# Editing a minibinder against a single-stranded DNA-binding protein

The target was the single-stranded DNA-binding protein of Corynebacterium, from a family that coats exposed DNA during replication and repair.

Target sequence: MAYTTIVGTVGKDPELKFTNNGKAYTRVGIAWSERVKDRNGNWDDGPTVWVSATVFGKQAENLADSITKGMRVAATGHLKPETWASQQGEQTVFTMVADTIAPELTFHTAALTKPAAQQQPQQDVRNSAPPAGGNATDDQPPF

The site lay across the target's beta strands and neighbouring loops, where the aromatic Trp50 and Trp84 sat alongside the positively charged Lys12 and Arg27. The binder was a 74-residue helical protein that faced it mainly with helices 1 and 2.

Starting design: GSSGSMSPEEAARLAKFLQPVIMIYEDFGKDNLRQFLKQAGVSLRQFKRIIDAIDNPDKDEVYEAVDEVIKEQQ

In silico complex, binder last:
């Protein structure tokens, strides 16, 4: 049993689906390639690895609303291989039932949004009167 | 069966070979399916036939496209 975290790029916008019992889920296609050095010393892309990660419940709903093709994500769960052999070689695809999928921020920043009932319009306060001890509001995140 | 319906053994064999193709198509889209098939050594002609069969969801066309890919890989 391989319980691990993978990091890769989302291949397609996740779609929200439902089981026969009405439980929400989504599958997130996560792919990456290792960089390899060829015999001339040049860097090139190695084979692509594909992981189909399944998430259930509220996280699936939030992921379908948040994650799009091309985003980099980290996913944690039990990883299972399935090998497809051909005469030209073997291809392995992986599946995962993920406990967590999250945006991976090595190359991006992110802004998180609370449910709309808790989100209020951002107040634009440019008041320049200096109170003793500090500046209060205009650098606050909108959450 | 042999005419208009598959035997259970044929259906199981086809489902096993279709499973990774369908998974890649559904979860990663056509561009990644093309790359997956290229890595597996599937020709561009075979790739196009598989994609066309998926876009036209006739079970017999999908079965024939995948079966032809398997035969040409042997």
């Amino acid at each position: 049993m391989a319980y691990t975290t993978i990091v890769g790029t989302v291949g397609k916008d996740p779609e929200l689906k439902f089981t026969n019992n009405g439980k929400a889920y989504t599958r997130v296609g996560i792919a990456w390639s290792e960089r390899v050095k060829d015999r001339n010393g040049n860097w090139d892309d190695g084979p692509t690895v594909w992981v189909s990660a399944t998430v259930f419940g509220k996280q699936a709903e939030n992921l379908a609303d948040s994650i799009t093709k091309g985003m980099r994500v980290a996913a944690t769960g039990h990883l299972k291989p399935e090998t497809w052999a051909s005469q030209q070689g073997e291809q392995t695809v992986f599946t995962m039932v993920a406990d967590t999928i999250a945006p991976e921020l090595t190359f991006h920043t992110a802004a998180l949004t609370k449910p709309a009932a808790q989100q209020q319009p951002q107040q634009d306060v440019r008041n320049s009167a200096p109170p003793a001890g500090g500046n209060a509001t205009d650098d606050q995140p909108p959450f | 069966g042999s005419s208009g319906s598959m035997s259970p053994e044929e259906a199981a064999r086809l489902a096993k070979f279709l499973q990774p193709v369908i998974m890649i198509y559904e979860d990663f889209g056509k561009d990644n399916l093309r790359q997956f098939l290229k890595q597996a050594g599937v020709s561009l002609r075979q790739f196009k036939r598989i994609i066309d069969a998926i876009d036209n969801p006739d079970k017999d066309e999908v079965y024939e496209a995948v079966d032809e890919v398997i035969k040409e890989q042997q």

Every structure and outcome here came from computer prediction, with nothing measured at the bench.

Round 1. The first edits to the binder were glutamine 19 to leucine, phenylalanine 28 to asparagine and glutamine 73 to glutamate. Phe28, in helix 1, lay against the target's Gly29, Ile30, Ala31, Trp50 and Val51, while the glutamines made little contact. The modelled interface deteriorated sharply, leaving no reliable pose. A small polar amide probably could not cover the ring's nonpolar patch.

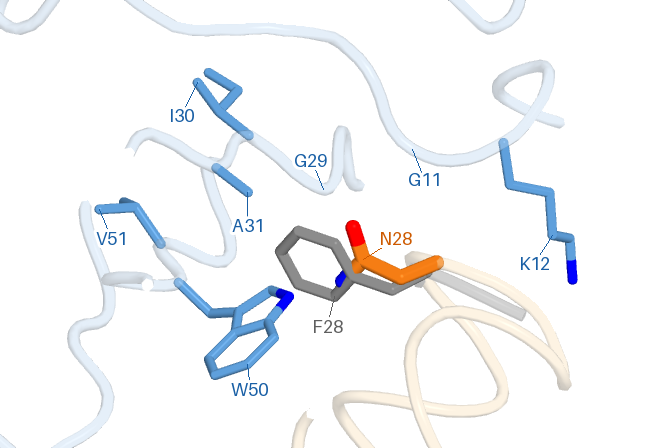
Phenylalanine 28 to asparagine near the target's Gly29, Ala31 and Trp50, with the old side chain gray, the new one orange and target residues blue. Throughout, dashed lines are the polar contacts of just the one model drawn; a bond that most other predictions lack is treated as absent in the text.

Round 2. Next came phenylalanine 28 to isoleucine, alanine 40 to aspartate and glycine 41 to proline. Ala40, in helix 2, touched the target's Ser86 and Gln91, and Gly41 grazed its Gln88. The predicted effect was strongly negative, and the binder could not be placed with confidence. The lost ring, the added charge or the stiffened loop could each have been responsible.

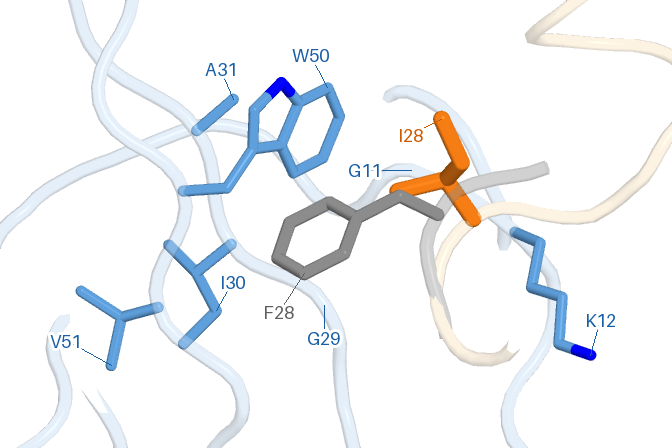
Phenylalanine 28 to isoleucine beside the target's Ile30, Ala31 and Trp50.

Round 3. Helix 2 received asparagine 32 to leucine and phenylalanine 36 to histidine. Asn32 hydrogen-bonded to the target's Trp50, and Phe36 nestled among its Trp50, Trp84, Gln91 and Val93. The variant badly underperformed in silico, with no dependable pose. Histidine may have been too polar for those largely hydrophobic surroundings.

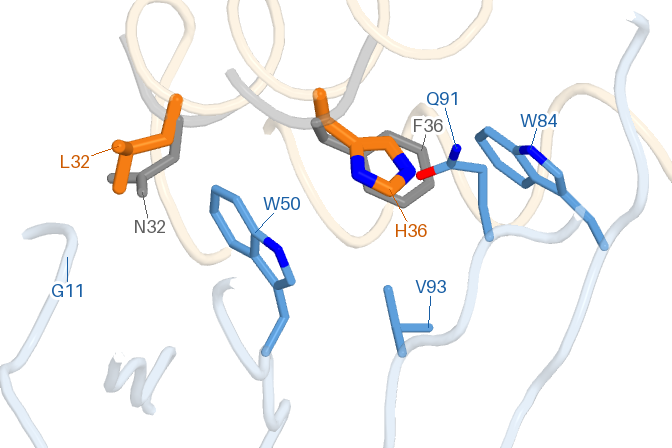
Phenylalanine 36 to histidine and asparagine 32 to leucine, with the target's Trp50, Trp84 and Val93.

Round 4. Helix 1 took valine 21 to glycine and aspartate 27 to glycine. Val21 touched the target's Trp84, while Asp27 formed a salt bridge with its Arg27 and a hydrogen bond with its Ser52. The result was expected to be a much weaker binder, its placement uncertain. Glycine removes the side chain and tends to loosen helices, and both effects may have mattered.

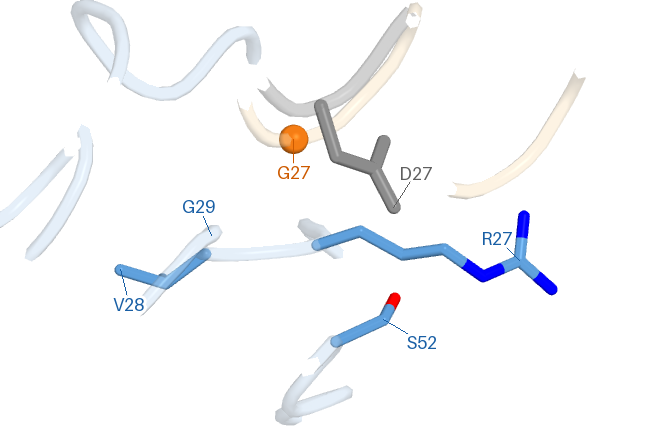
Aspartate 27 to glycine beside the target's Arg27, Gly29 and Ser52.

Round 5. The edits were proline 20 to alanine, aspartate 27 to leucine and glutamine 35 to lysine. Pro20 rested on the target's Trp84, Asp27 paired with its Arg27, and Gln35 lay on its Trp50. The modelled interface improved, and this became the best design so far. Leu27 packed against the target's Arg27, Gly29 and Ser52, with a backbone hydrogen bond to Lys12. Ala20 reached the target's Val93, and Lys35 hydrogen-bonded to its Thr48. Nonpolar packing may have repaid the lost salt bridge, though no edit could be credited alone.

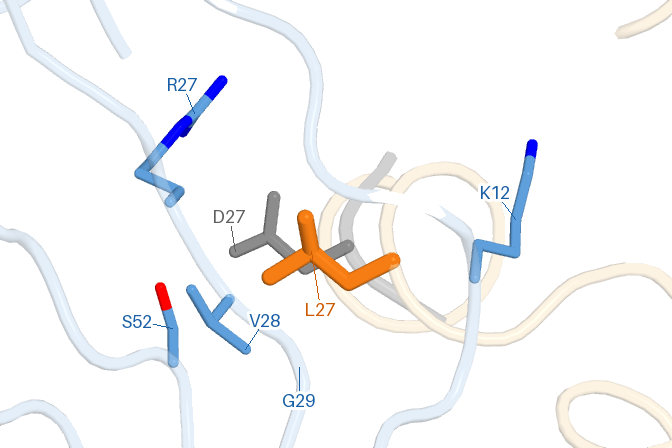
Aspartate 27 to leucine among the target's Lys12, Arg27, Gly29 and Ser52.

Round 6. On that new base came phenylalanine 28 to isoleucine and asparagine 32 to lysine. Both old residues touched the target's Trp50, and Phe28 also covered its Gly11 and Gly29 through Ala31. The predicted effect was heavily negative, with no trustworthy pose. Echoing round 2, this suggested that a branched hydrophobic side chain could not replace the flat ring.

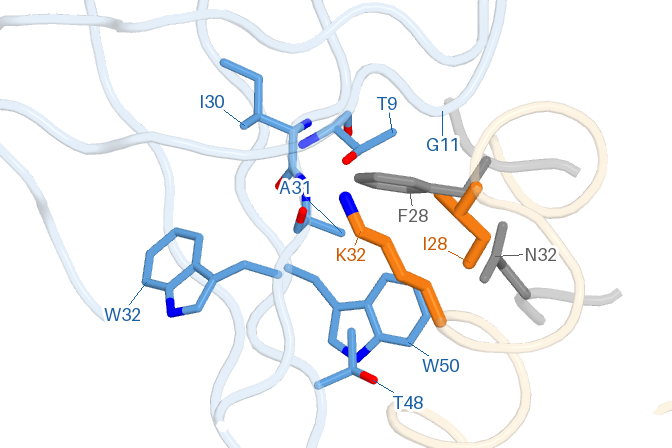
Phenylalanine 28 to isoleucine and asparagine 32 to lysine, laid onto the earlier design's pose near the target's Ile30, Ala31 and Trp50.

Round 7. This round combined glycine 29 to glutamate, aspartate 60 to alanine and valine 69 to alanine. The binder's Gly29, in a loop, brushed the target's Lys12, and the helix 4 residues made no lasting contact. The design fell far behind in silico and had no convincing pose. Contacts did not explain this, although the binder's own turn or core may have suffered.

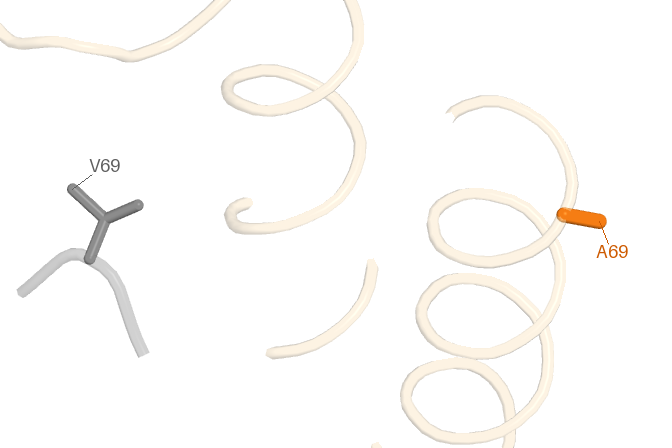
Valine 69 to alanine, laid onto the earlier design's pose, with no target residue close enough to draw.

Round 8. Isoleucine 24 to leucine accompanied asparagine 32 to leucine, both at positions touching the target's Trp50. The variant was expected to be a weaker binder. Leu32 stayed on the tryptophan, but Leu24 left it and only skimmed the target's Val93, so isoleucine's shape probably fitted better. Because a pose survived with Leu32, His36 became the likelier cause in round 3.

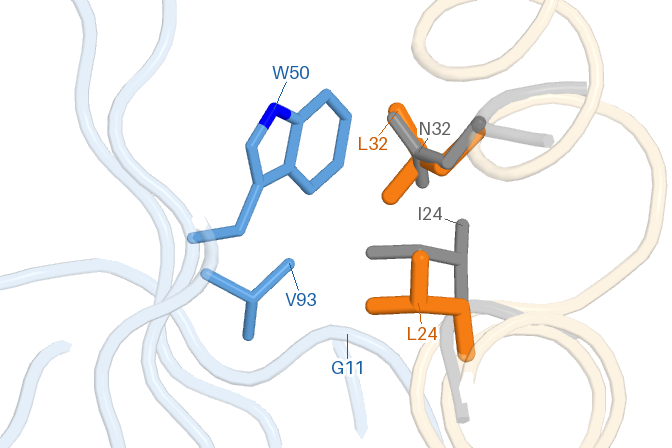
Isoleucine 24 to leucine and asparagine 32 to leucine, with the target's Gly11, Trp50 and Val93.

Round 9. The edits were leucine 27 to arginine and phenylalanine 28 to lysine, at neighbours that together covered the target's strand from Arg27 to Ala31. The modelled interface deteriorated severely, and no credible pose emerged. Hydrophobic cover had given way to positive charge near the target's Lys12 and Arg27, which probably added repulsion.

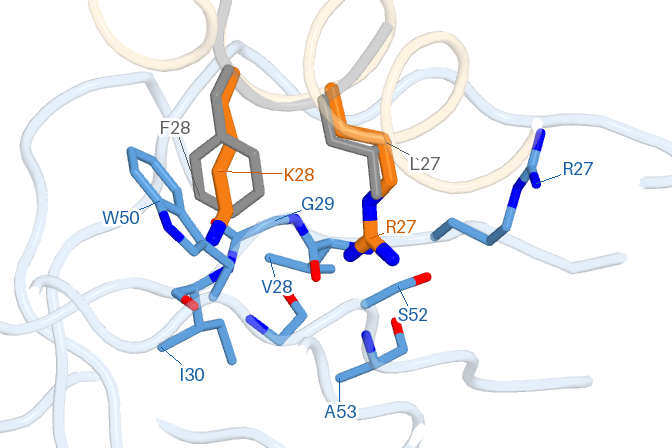
Phenylalanine 28 to lysine and leucine 27 to arginine, laid onto the earlier design's pose by the target's Arg27, Gly29 and Trp50.

Round 10. Leucine 27 to phenylalanine came with phenylalanine 36 to histidine and glutamine 73 to histidine. Leu27 lay by the target's Arg27, Phe36 between its tryptophans, and Gln73 against its Ser86 and Gln87. The variant underperformed by a wide margin in silico, without a settled pose. His36 was again suspect, so little could be concluded about a ring at binder position 27.

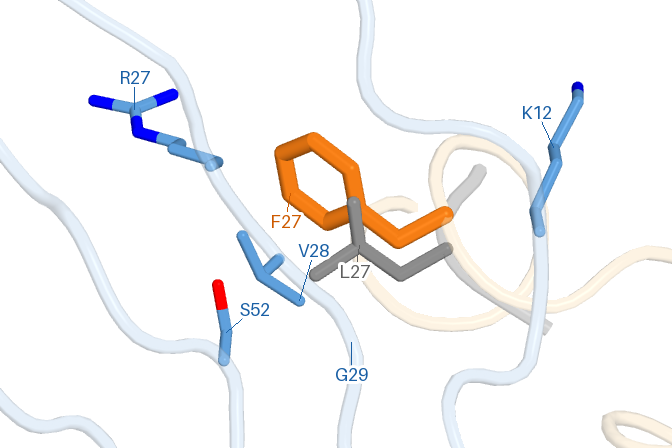
Leucine 27 to phenylalanine near the target's Arg27, Gly29 and Ser52.

Round 11. Isoleucine 22 to leucine was paired with phenylalanine 36 to tyrosine. Ile22 had no regular target contact, whereas Phe36 touched the target's Trp50, Trp84 and Val93. The predicted effect was positive, and both edits entered the best design so far. Tyr36 kept the packing on Trp50 and Val93 and hydrogen-bonded to Trp84. Elsewhere, the binder's Arg13 reached the backbone of the target's Ala85, and Glu26 paired with the target's Lys17. A full ring with a polar tip plausibly suited this spot, though Leu22 may have helped indirectly.

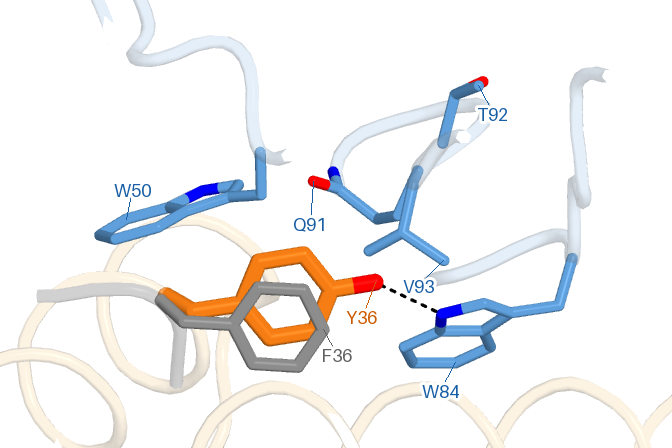
Phenylalanine 36 to tyrosine among the target's Trp50, Trp84 and Val93.

Round 12. The edits were leucine 27 to glutamine, glutamate 72 to glutamine and glutamine 73 to methionine. Leu27 covered the target's Arg27, Gly29 and Ser52. In helix 4, Glu72 grazed the target's Gln87 and Gln73 hydrogen-bonded to it. The modelled interface deteriorated. Gln27 gained a hydrogen bond to the target's Ser52 but left its Gly29, and Met73 touched its Trp84 while keeping only part of the bonding to Gln87. The new contacts apparently did not repay those losses.

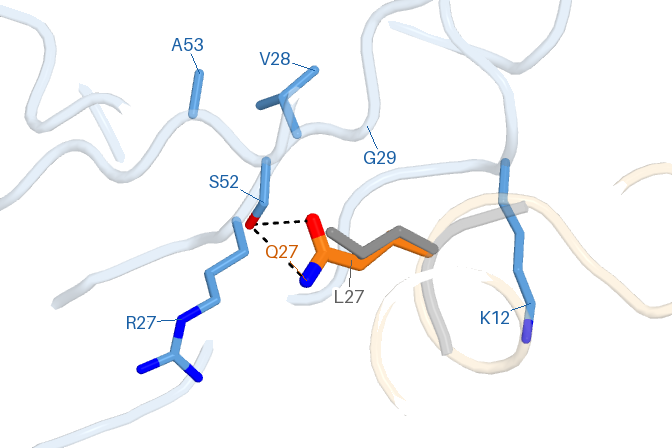
Leucine 27 to glutamine beside the target's Arg27, Gly29 and Ser52.

Round 13. Arginine 13 to glutamate came with glutamine 39 to arginine. Arg13 hydrogen-bonded to the backbone of the target's Ala85, and Gln39 to its Gln91. The predicted effect was about neutral, so neither edit was kept. Glu13 still bonded to Ala85, while Arg39 moved onto the target's Pro47. Both positions seemed tolerant, unless opposite effects cancelled.

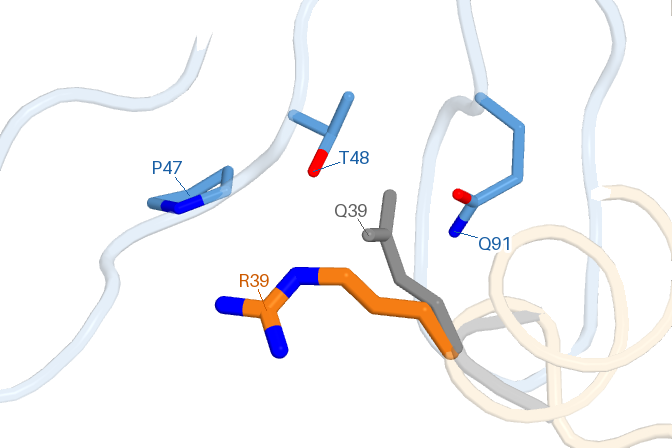
Glutamine 39 to arginine with the target's Pro47, Thr48 and Gln91.

Round 14. Helix 1 received glutamate 26 to glutamine and leucine 27 to isoleucine. Glu26 formed salt bridges with the target's Lys17 and Arg27, next to Leu27's patch. This design was expected to be a far weaker binder. Gln26 lost the salt bridges, and Ile27 touched only Arg27, giving up the backbone bond to the target's Lys12. Both charge and side-chain shape probably mattered.

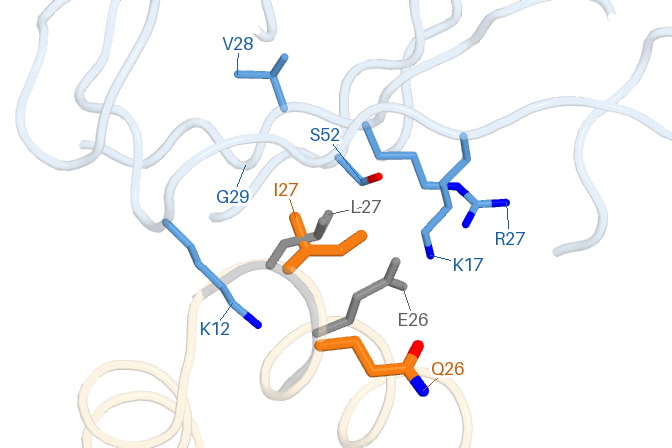
Leucine 27 to isoleucine and glutamate 26 to glutamine near the target's Lys12, Lys17 and Arg27.

Round 15. The edits were proline 57 to glutamate, in a loop, and aspartate 67 to leucine, in helix 4. Neither old residue consistently touched the target. The variant outperformed the best design so far in silico and replaced it. The new residues also stayed off the target, so contacts offered no explanation. An effect on the binder's own fold was possible.

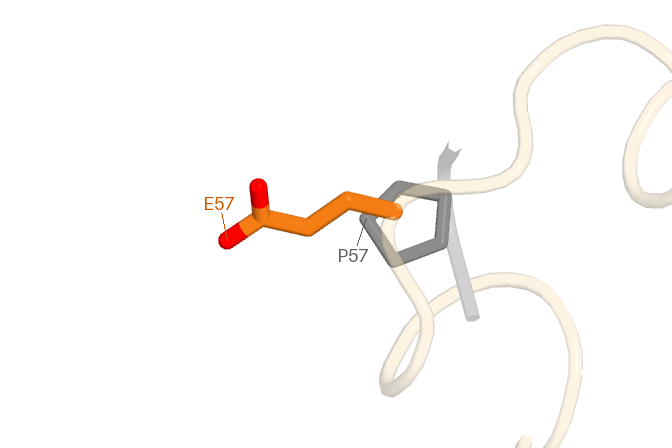
Proline 57 to glutamate, with no target residue near enough to draw.

Round 16. Tyrosine 36 to phenylalanine came with alanine 40 to isoleucine and aspartate 55 to glutamate. Tyr36 hydrogen-bonded to the target's Trp84, Ala40 sat against its Trp84 and Gln91, and Asp55 lay off the interface. The modelled interface deteriorated greatly. Phe36 lost the Trp84 bond, Ile40 reached the target's Ser86 and Glu90, and the binder's Met23 slipped off the target's Trp50 and Val51. Since earlier designs had accommodated Phe36, the bulkier Ile40 may have contributed by shifting the helices.

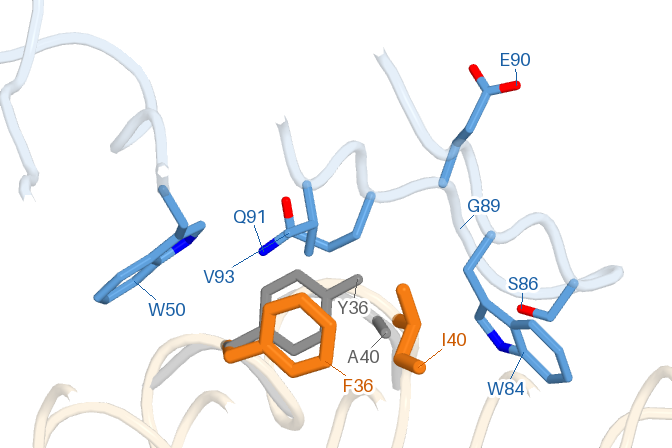
Tyrosine 36 to phenylalanine and alanine 40 to isoleucine, with the target's Trp50, Trp84 and Gln91.

The best design overall came from round 15 and carried the edits of rounds 5, 11 and 15. It far outperformed the start in silico, with a confidently predicted interface.

Final design: GSSGSMSPEEAARLAKFLQAVLMIYELFGKDNLRKYLKQAGVSLRQFKRIIDAIDNEDKDEVYEAVLEVIKEQQ

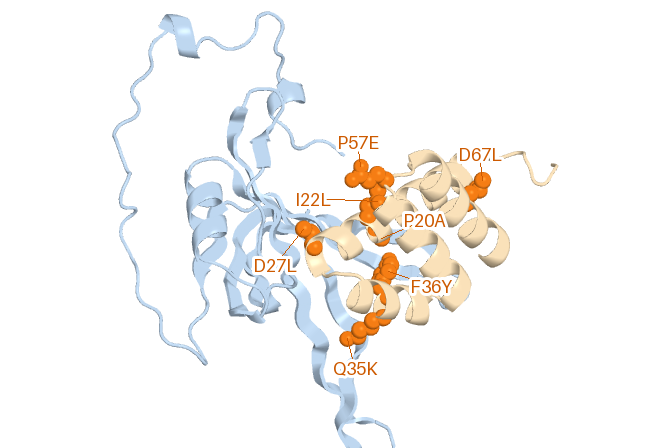
The final complex, with the target pale blue, the binder pale orange and side chains that differ from the start as orange spheres.

For this target, the predictions favored hydrophobic cover of the strands around Trp50 and Val93. On the binder, that meant a flat phenylalanine at 28, leucine at 27, methionine at 23 and isoleucine at 24, plus a tyrosine at 36 able to hydrogen-bond to the target's Trp84. Around that centre, they favored a negative charge at 26 facing the target's Lys17, a small residue at 40, and polar side chains at 35 and 73 for the target's Thr48 and Gln87.

The predictions disfavored designs that replaced the ring at 28, put histidine at 36, swapped leucine and isoleucine at 24 or 27, added glycines to helix 1, or brought positive charge to 27 and 28. Because edits always came in groups, each of these preferences remained an inference.